# Amino acid replacements in a minibinder against CheW

The target was the chemotaxis protein CheW from Rhodoblastus sp.

Target sequence: MSFEPSRMSSEAPRAAANALDGYFSIKVADDVFGLPVTRVQTIFRIGPVTRAPGGPRDIVGLVNLRGKIVTAVSLRRRLGLKAEGDGPGSLAIGIEHAGEAFALLVDEIGDVLSLAPDTTVAPPPHIARGRAKFAAAYHRVAGTLMPLLNIDAVFDFTEDR

Starting binder sequence: MSKIDEKKEEGIKAYKEAVELLKEMQKRGIVSSEEASQFANLFERFLQDVLNGSIPDEEDLDDNLKLMRALLKFLKKPYEESQ

Predicted complex (target, then binder):
Amino acid sequence: MSFEPSRMSSEAPRAAANALDGYFSIKVADDVFGLPVTRVQTIFRIGPVTRAPGGPRDIVGLVNLRGKIVTAVSLRRRLGLKAEGDGPGSLAIGIEHAGEAFALLVDEIGDVLSLAPDTTVAPPPHIARGRAKFAAAYHRVAGTLMPLLNIDAVFDFTEDR
Amino acid sequence: MSKIDEKKEEGIKAYKEAVELLKEMQKRGIVSSEEASQFANLFERFLQDVLNGSIPDEEDLDDNLKLMRALLKFLKKPYEESQ
């Protein structure tokens, strides 16, 4: 048996784990996502919703975020789930995308997690097609799978016309 | 002192603790100045939501305080591990 050196893979230098690279756990129905803490601008309970006729289905309408009118997007609807928890009193996360402020409706926001790069796993093989684009990566946390929310995909409605 | 005032004081205390922690972590090289600034801005934004709530609402205060406490707990981990 001859030994050949295994193929040298030239990995890009791995950046040291950032001590402040934290993710809020966001619950939507039975799903939990990681959301980078630096992307959270605020959290609030929405008031009255002003519907925007002719807009994408996953846009609930316009809401008042402490004096500023912003677009409210339902993560439940984006994920193809039953449209619940999108009226007055619902929990929303203020997020900026492409210079515009949005309210992202979620069921709960929880603790902050550090997700080490070595906990990254391959995407599950049976993810519904309409949901795969909303996960930027997957991590194994305490024996369960945690997708990281793909924020850019969540607020990209160019394909939903 | 009302429950609303107590929650506002809790928010101020959490903010002050976070800022002092971030300064110490920066001095020790645990975080960069940019990282420290980003987190300080987050805490300041959450504190402003606690202090400037246009209508007192205990649930809204509780939500914001929960966020601040979760973030502060997260910051303490790398600092404590560096001891």

Every structure and every effect on binding described here was computed, not measured.

## p.Leu75Phe

With the starting binder as the template, p.Leu75Phe made the modelled interaction much weaker. Leu75, in the binder's third helix, had only grazed target Leu20, and phenylalanine merely brushed target Ala19. Binder Leu71 gained contacts with target Phe24 and Val112, so the contacts left the large loss unexplained.

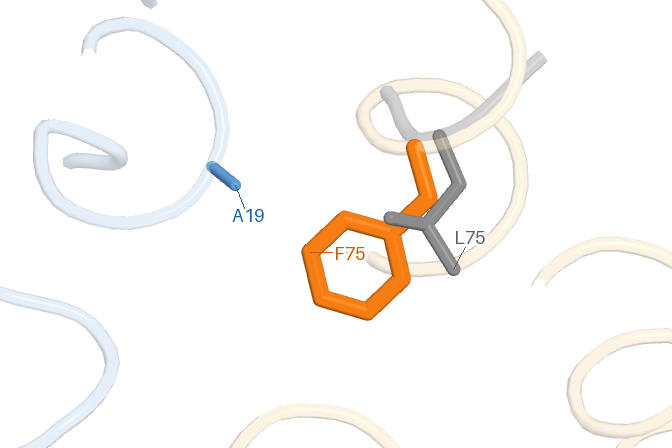
Close-up of p.Leu75Phe near target Ala19, with the old binder laid onto the new pose, the old side chain gray, the new one orange and the target blue. These views use one predicted model apiece and draw its polar contacts as dashes; the text follows the consensus of the predictions, so the two can differ.

## p.Leu75Ile

The modelled interaction grew stronger with p.Leu75Ile. Isoleucine packed against target Leu20, which leucine had hardly reached, and binder Glu35 gained hydrogen bonds to the backbone of target Ala19 and Leu20. As leucine and isoleucine are the same size, shape probably mattered more than bulk. This mutant became the template.

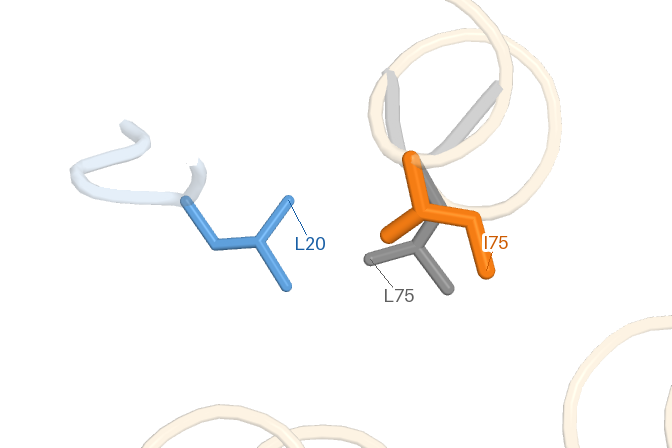
Close-up of p.Leu75Ile with target Leu20.

## p.Ile30Val, p.Leu71Phe and p.Phe74Tyr

Combining p.Ile30Val, p.Leu71Phe and p.Phe74Tyr weakened the modelled interaction sharply. In the template, the binder's loop residue Ile30 skimmed target Ala16 and Ala19, Leu71 sat against target Phe24, Val37 and Val112, and Phe74 covered target Leu20, Gly22 and Val112 to Ser114. The mutant had no reliable pose, so its contacts could not be interpreted. Crowding at position 71 was one possible cause, and the template was kept.

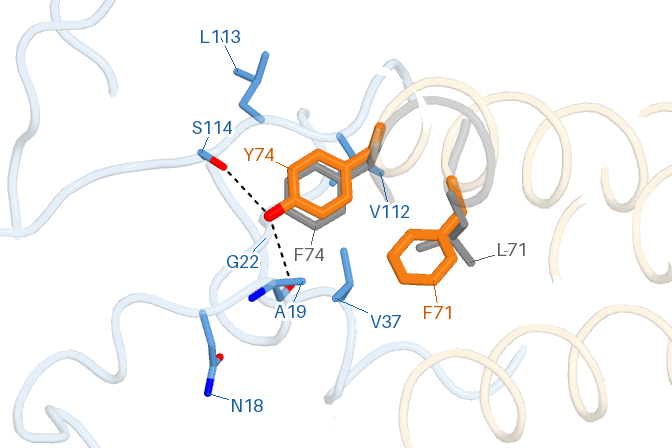
Close-up of p.Phe74Tyr and p.Leu71Phe with target Asn18, Ala19, Gly22, Val37 and Val112 to Ser114.

## p.Glu35Tyr and p.Leu42Phe

The mutant carrying p.Glu35Tyr and p.Leu42Phe, both in the second helix, had a weaker modelled interaction and was dropped. Tyr35 still touched target Leu20 but lacked glutamate's hydrogen bonds to the target backbone. Position 42 exchanged target Val37 for Val40, while binder Phe46 lost Val40 and Ile75 lost Leu20. The two rings may have disturbed their neighbours' packing, although neither was tested alone.

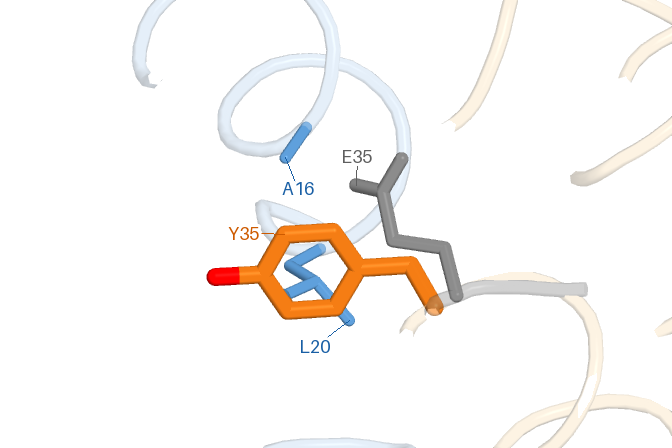
Close-up of p.Glu35Tyr with target Ala16 and Leu20, the old binder laid onto the new pose.

## p.Gln48Asp and p.Asp49Asn

Together, p.Gln48Asp and p.Asp49Asn strengthened the modelled interaction. Binder position 48 had no lasting target contact before or after. At position 49, asparagine gave up aspartate's salt bridge with target Arg66, kept the hydrogen bond to target Thr42 and added one to the backbone of target Gln41. An amide can donate hydrogen bonds as well as accept them, which may have suited this exposed strand. Both replacements entered the template.

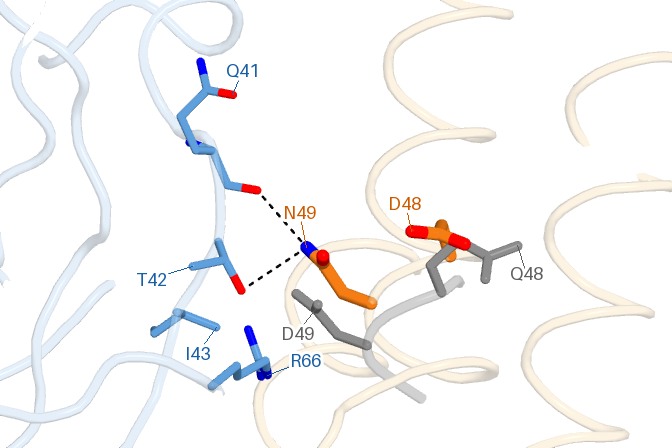
Close-up of p.Asp49Asn and p.Gln48Asp with target Gln41, Thr42, Ile43 and Arg66.

## p.Phe46Leu and p.Leu67Met

The modelled interaction was essentially unchanged by p.Phe46Leu with p.Leu67Met. Binder Phe46 had rested on target Phe24 and Val40, whereas leucine only brushed target Ile43. Met67, in the third helix, retained leucine's contacts with target Phe24 and Ile43 and traded Ile109 for Val40. The flexible methionine may have covered some of the surface the ring had vacated. The template stayed as it was.

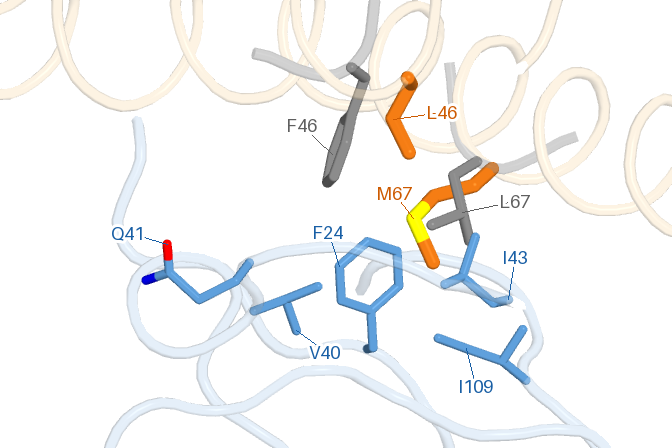
Close-up of p.Leu67Met and p.Phe46Leu with target Phe24, Val40, Gln41, Ile43 and Ile109.

## p.Phe74Trp

On its own, p.Phe74Trp gave a weaker modelled interaction. Tryptophan kept target Gly22 and Val112, reached Ala19 and formed a hydrogen bond to Ser114, but lost Leu20 and Leu113. The pose shifted, and binder Val31 also left target Leu20. The double ring was probably too large to fit without moving the binder, and it was not carried forward.

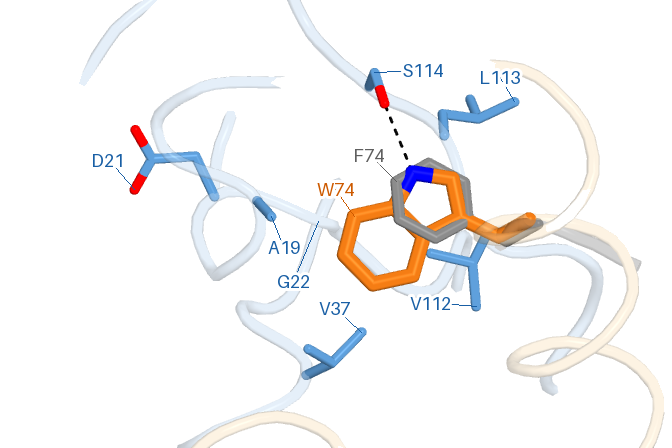
Close-up of p.Phe74Trp with target Ala19, Asp21, Gly22, Val37 and Val112 to Ser114.

## p.Glu35Lys, p.Asn52Arg and p.Glu59Arg

A stronger modelled interaction followed p.Glu35Lys, p.Asn52Arg and p.Glu59Arg. Lys35 exchanged glutamate's backbone hydrogen bonds for packing on target Leu20 and a salt bridge with target Asp21, a plausible source of the gain.

The arginines looked less favorable. Binder Asn52 had made no persistent contact, and Arg52 lay near the like-charged target Arg66. Arg59 still leaned on target Arg45 but replaced glutamate's salt bridge with another pairing of positive charges. No replacement could be credited individually, and all three joined the template.

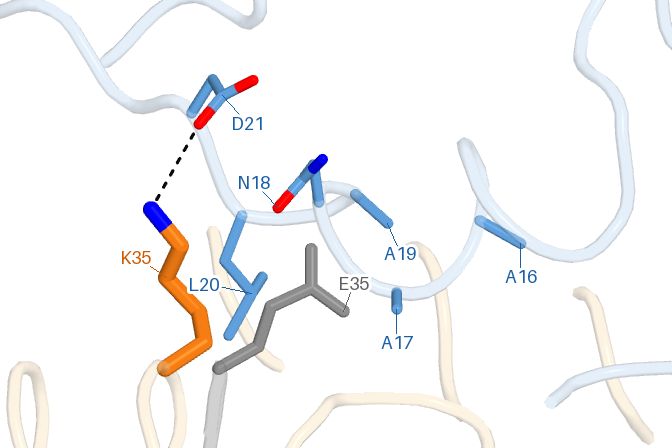
Close-up of p.Glu35Lys with target Ala16 to Asp21.

## p.Asn49Asp and p.Asp60Val

Introducing p.Asn49Asp and p.Asp60Val left the modelled interaction weaker, so the template was retained. Binder Asp49 regained the salt bridge with target Arg66 but lost the hydrogen bond to the Gln41 backbone. In the third helix, Asp60 had touched target Phe44 and bonded to the backbone of target Arg45, whereas valine could only pack against that arginine. The restored charge pair apparently did not make up for the lost backbone bonds.

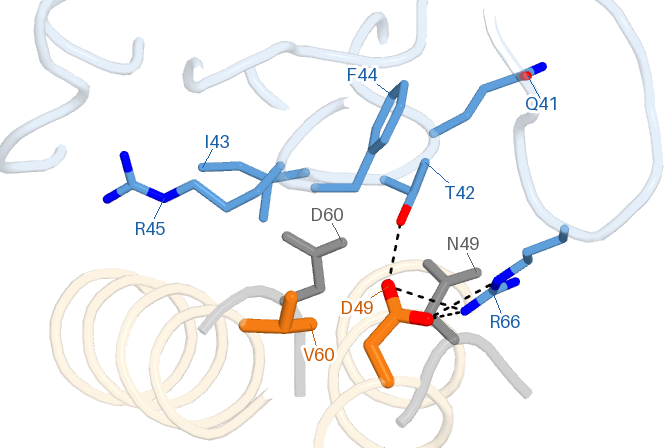
Close-up of p.Asn49Asp and p.Asp60Val with target Gln41 to Arg45 and Arg66.

## p.Phe39Ile and p.Phe74Tyr

Pairing p.Phe39Ile with p.Phe74Tyr also weakened the modelled interaction. Phe39, in the binder's second helix, had spanned target Leu20 and Val37, but isoleucine reached only Leu20. Tyr74 preserved most of the phenylalanine packing and added hydrogen bonds to the backbone of target Ala19 and Gly22. Further away, binder Asn49 lost its bond to target Gln41, suggesting a cost beyond the replaced sites. Neither replacement was kept.

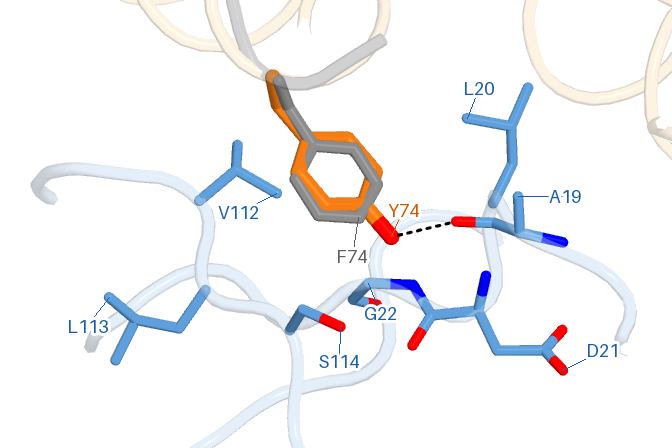
Close-up of p.Phe74Tyr with target Ala19 to Gly22 and Val112 to Ser114.

## p.Lys35Arg and p.Phe74Ala

With p.Lys35Arg and p.Phe74Ala, the modelled interaction fell below that of the template, which remained in place. Binder Arg35 preserved lysine's contacts with target Leu20 and Asp21 and added a hydrogen bond to the Ala17 backbone. Ala74, however, touched only target Val112 out of the broad patch the ring had covered, and the pose moved. Removing the ring was the likelier cause.

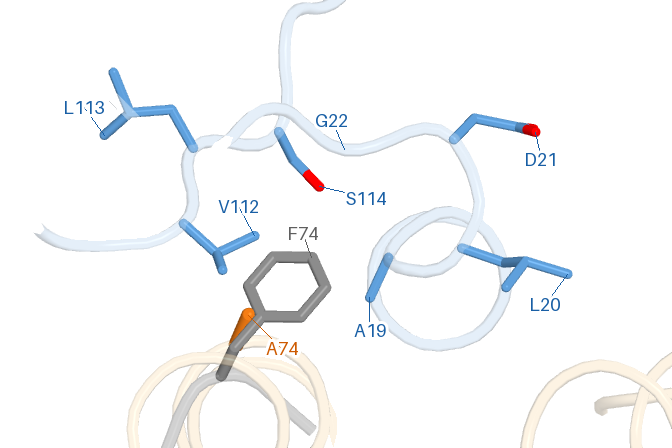
Close-up of p.Phe74Ala with target Ala19 to Gly22 and Val112 to Ser114.

## p.Gly29Tyr, p.Phe74Val and p.Pro78Phe

The combination of p.Gly29Tyr, p.Phe74Val and p.Pro78Phe produced a weaker modelled interaction and was set aside. The binder's loop position 29 made no regular contact with either residue. Val74, like alanine, reached only target Val112, and the pose again shifted. Phe78 lay against target Asn18, Ala19 and Leu20, where proline had just grazed Leu20, but a ring one turn further along the helix seemed unable to stand in for Phe74.

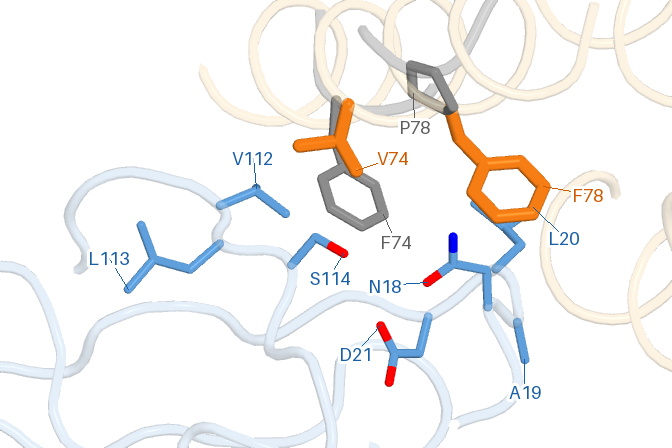
Close-up of p.Phe74Val and p.Pro78Phe with target Asn18 to Asp21 and Val112 to Ser114.

## p.Ser32Thr, p.Phe74Tyr and p.Lys77Glu

Little changed in the modelled interaction with p.Ser32Thr, p.Phe74Tyr and p.Lys77Glu, and the template stood. Binder positions 32 and 77 had no stable target contacts in either form. Tyr74 kept most of the ring's packing and formed hydrogen bonds to target Ser114 and the backbone of Leu20 to Gly22, with no net gain. Tyrosine thus appeared tolerable, hinting that the earlier Tyr74 mutants had suffered from their accompanying replacements.

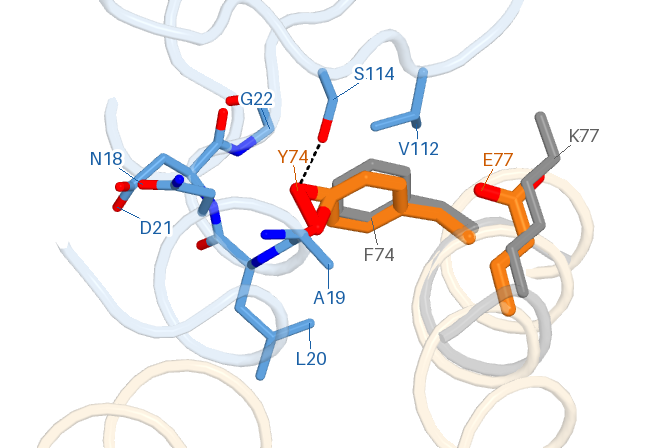
Close-up of p.Phe74Tyr and p.Lys77Glu with target Asn18 to Gly22, Val112 and Ser114.

## p.Phe39Leu and p.Leu71Gln

The modelled interaction held roughly steady after p.Phe39Leu and p.Leu71Gln, and neither was adopted. Binder Leu39 kept target Leu20 but lost Val37. Gln71 lost target Phe24 and only skimmed Val37 and Val112. New packing of binder Met25 on target Leu20, and of binder Phe46 on Val37, may have compensated. Since Leu39 gave up the same contact as Ile39, that loss alone probably did not explain the isoleucine mutant's result.

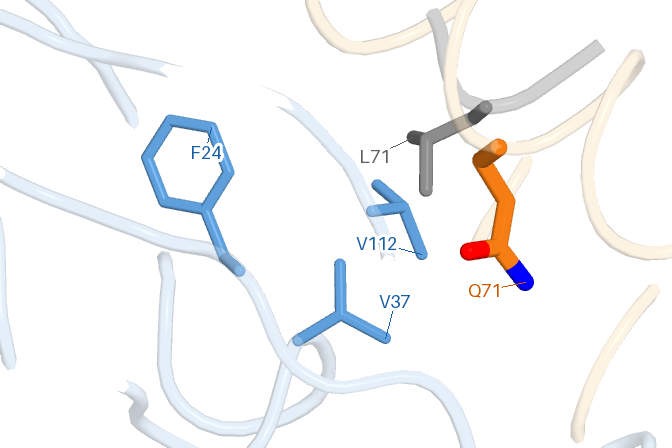
Close-up of p.Leu71Gln with target Phe24, Val37 and Val112.

## p.Ser32Thr, p.Asp60Val and p.Met68Ser

The replacements p.Ser32Thr, p.Asp60Val and p.Met68Ser weakened the modelled interaction and were discarded. Binder positions 32 and 68 made no consistent target contact before or after. Val60 again lacked aspartate's bond to the backbone of target Arg45, and binder Asn49 lost its bond to target Gln41. Both Val60 mutants had now fared worse, pointing to a role for Asp60, although losing Met68 could also have affected the binder's fold.

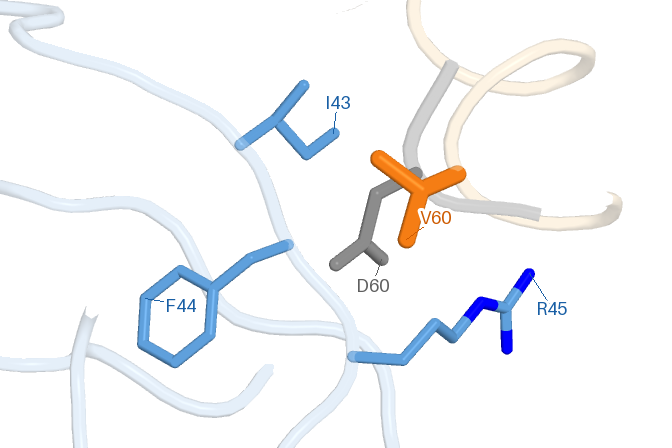
Close-up of p.Asp60Val with target Ile43, Phe44 and Arg45.

## The resulting binder and what CheW favored

The best design carried p.Glu35Lys, p.Gln48Asp, p.Asp49Asn, p.Asn52Arg, p.Glu59Arg and p.Leu75Ile. Its interface was predicted with confidence, and its modelled interaction was much stronger than the starting binder's.

Final binder sequence: MSKIDEKKEEGIKAYKEAVELLKEMQKRGIVSSEKASQFANLFERFLDNVLRGSIPDERDLDDNLKLMRALLKFIKKPYEESQ

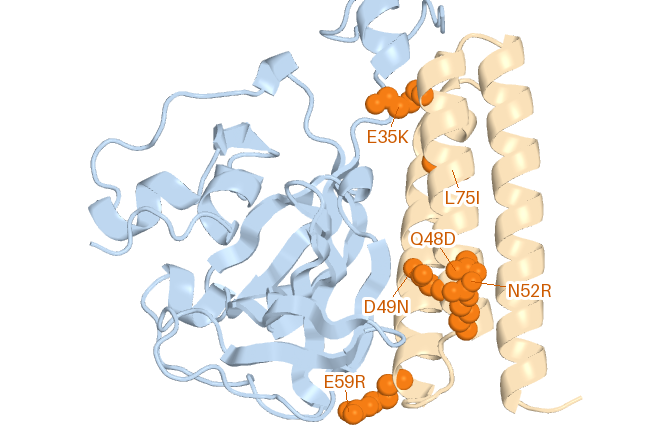
The whole final complex, with the target pale blue, the binder pale orange and the side chains that differ from the start as orange spheres.

The predictions favored a hydrophobic face, with binder Val31, Phe39, Phe74 and Ile75 around target Leu20, and Leu42, Phe46, Leu67 and Leu71 over the patch formed by target Phe24, Val37, Val40 and Ile43. Position 74 was best served by a single aromatic ring and position 75 by isoleucine. Positions 39, 46, 67 and 71 tolerated some paired replacements.

Around that face, the favored designs placed Lys35 beside target Asp21, and used binder Arg45, Asn49, Asp60 and Asn64 to form hydrogen bonds with the target backbone from Thr38 to Arg45. Binder Asp63 supplied a salt bridge to target Arg45, while the value of Arg52 and Arg59 remained uncertain.

The predictions argued against phenylalanine at binder position 75 and tryptophan at 74. Less directly, because other replacements came with them, they disfavored small side chains at 74, valine at 60, a return to aspartate at 49, and rings at 35, 42 or 71.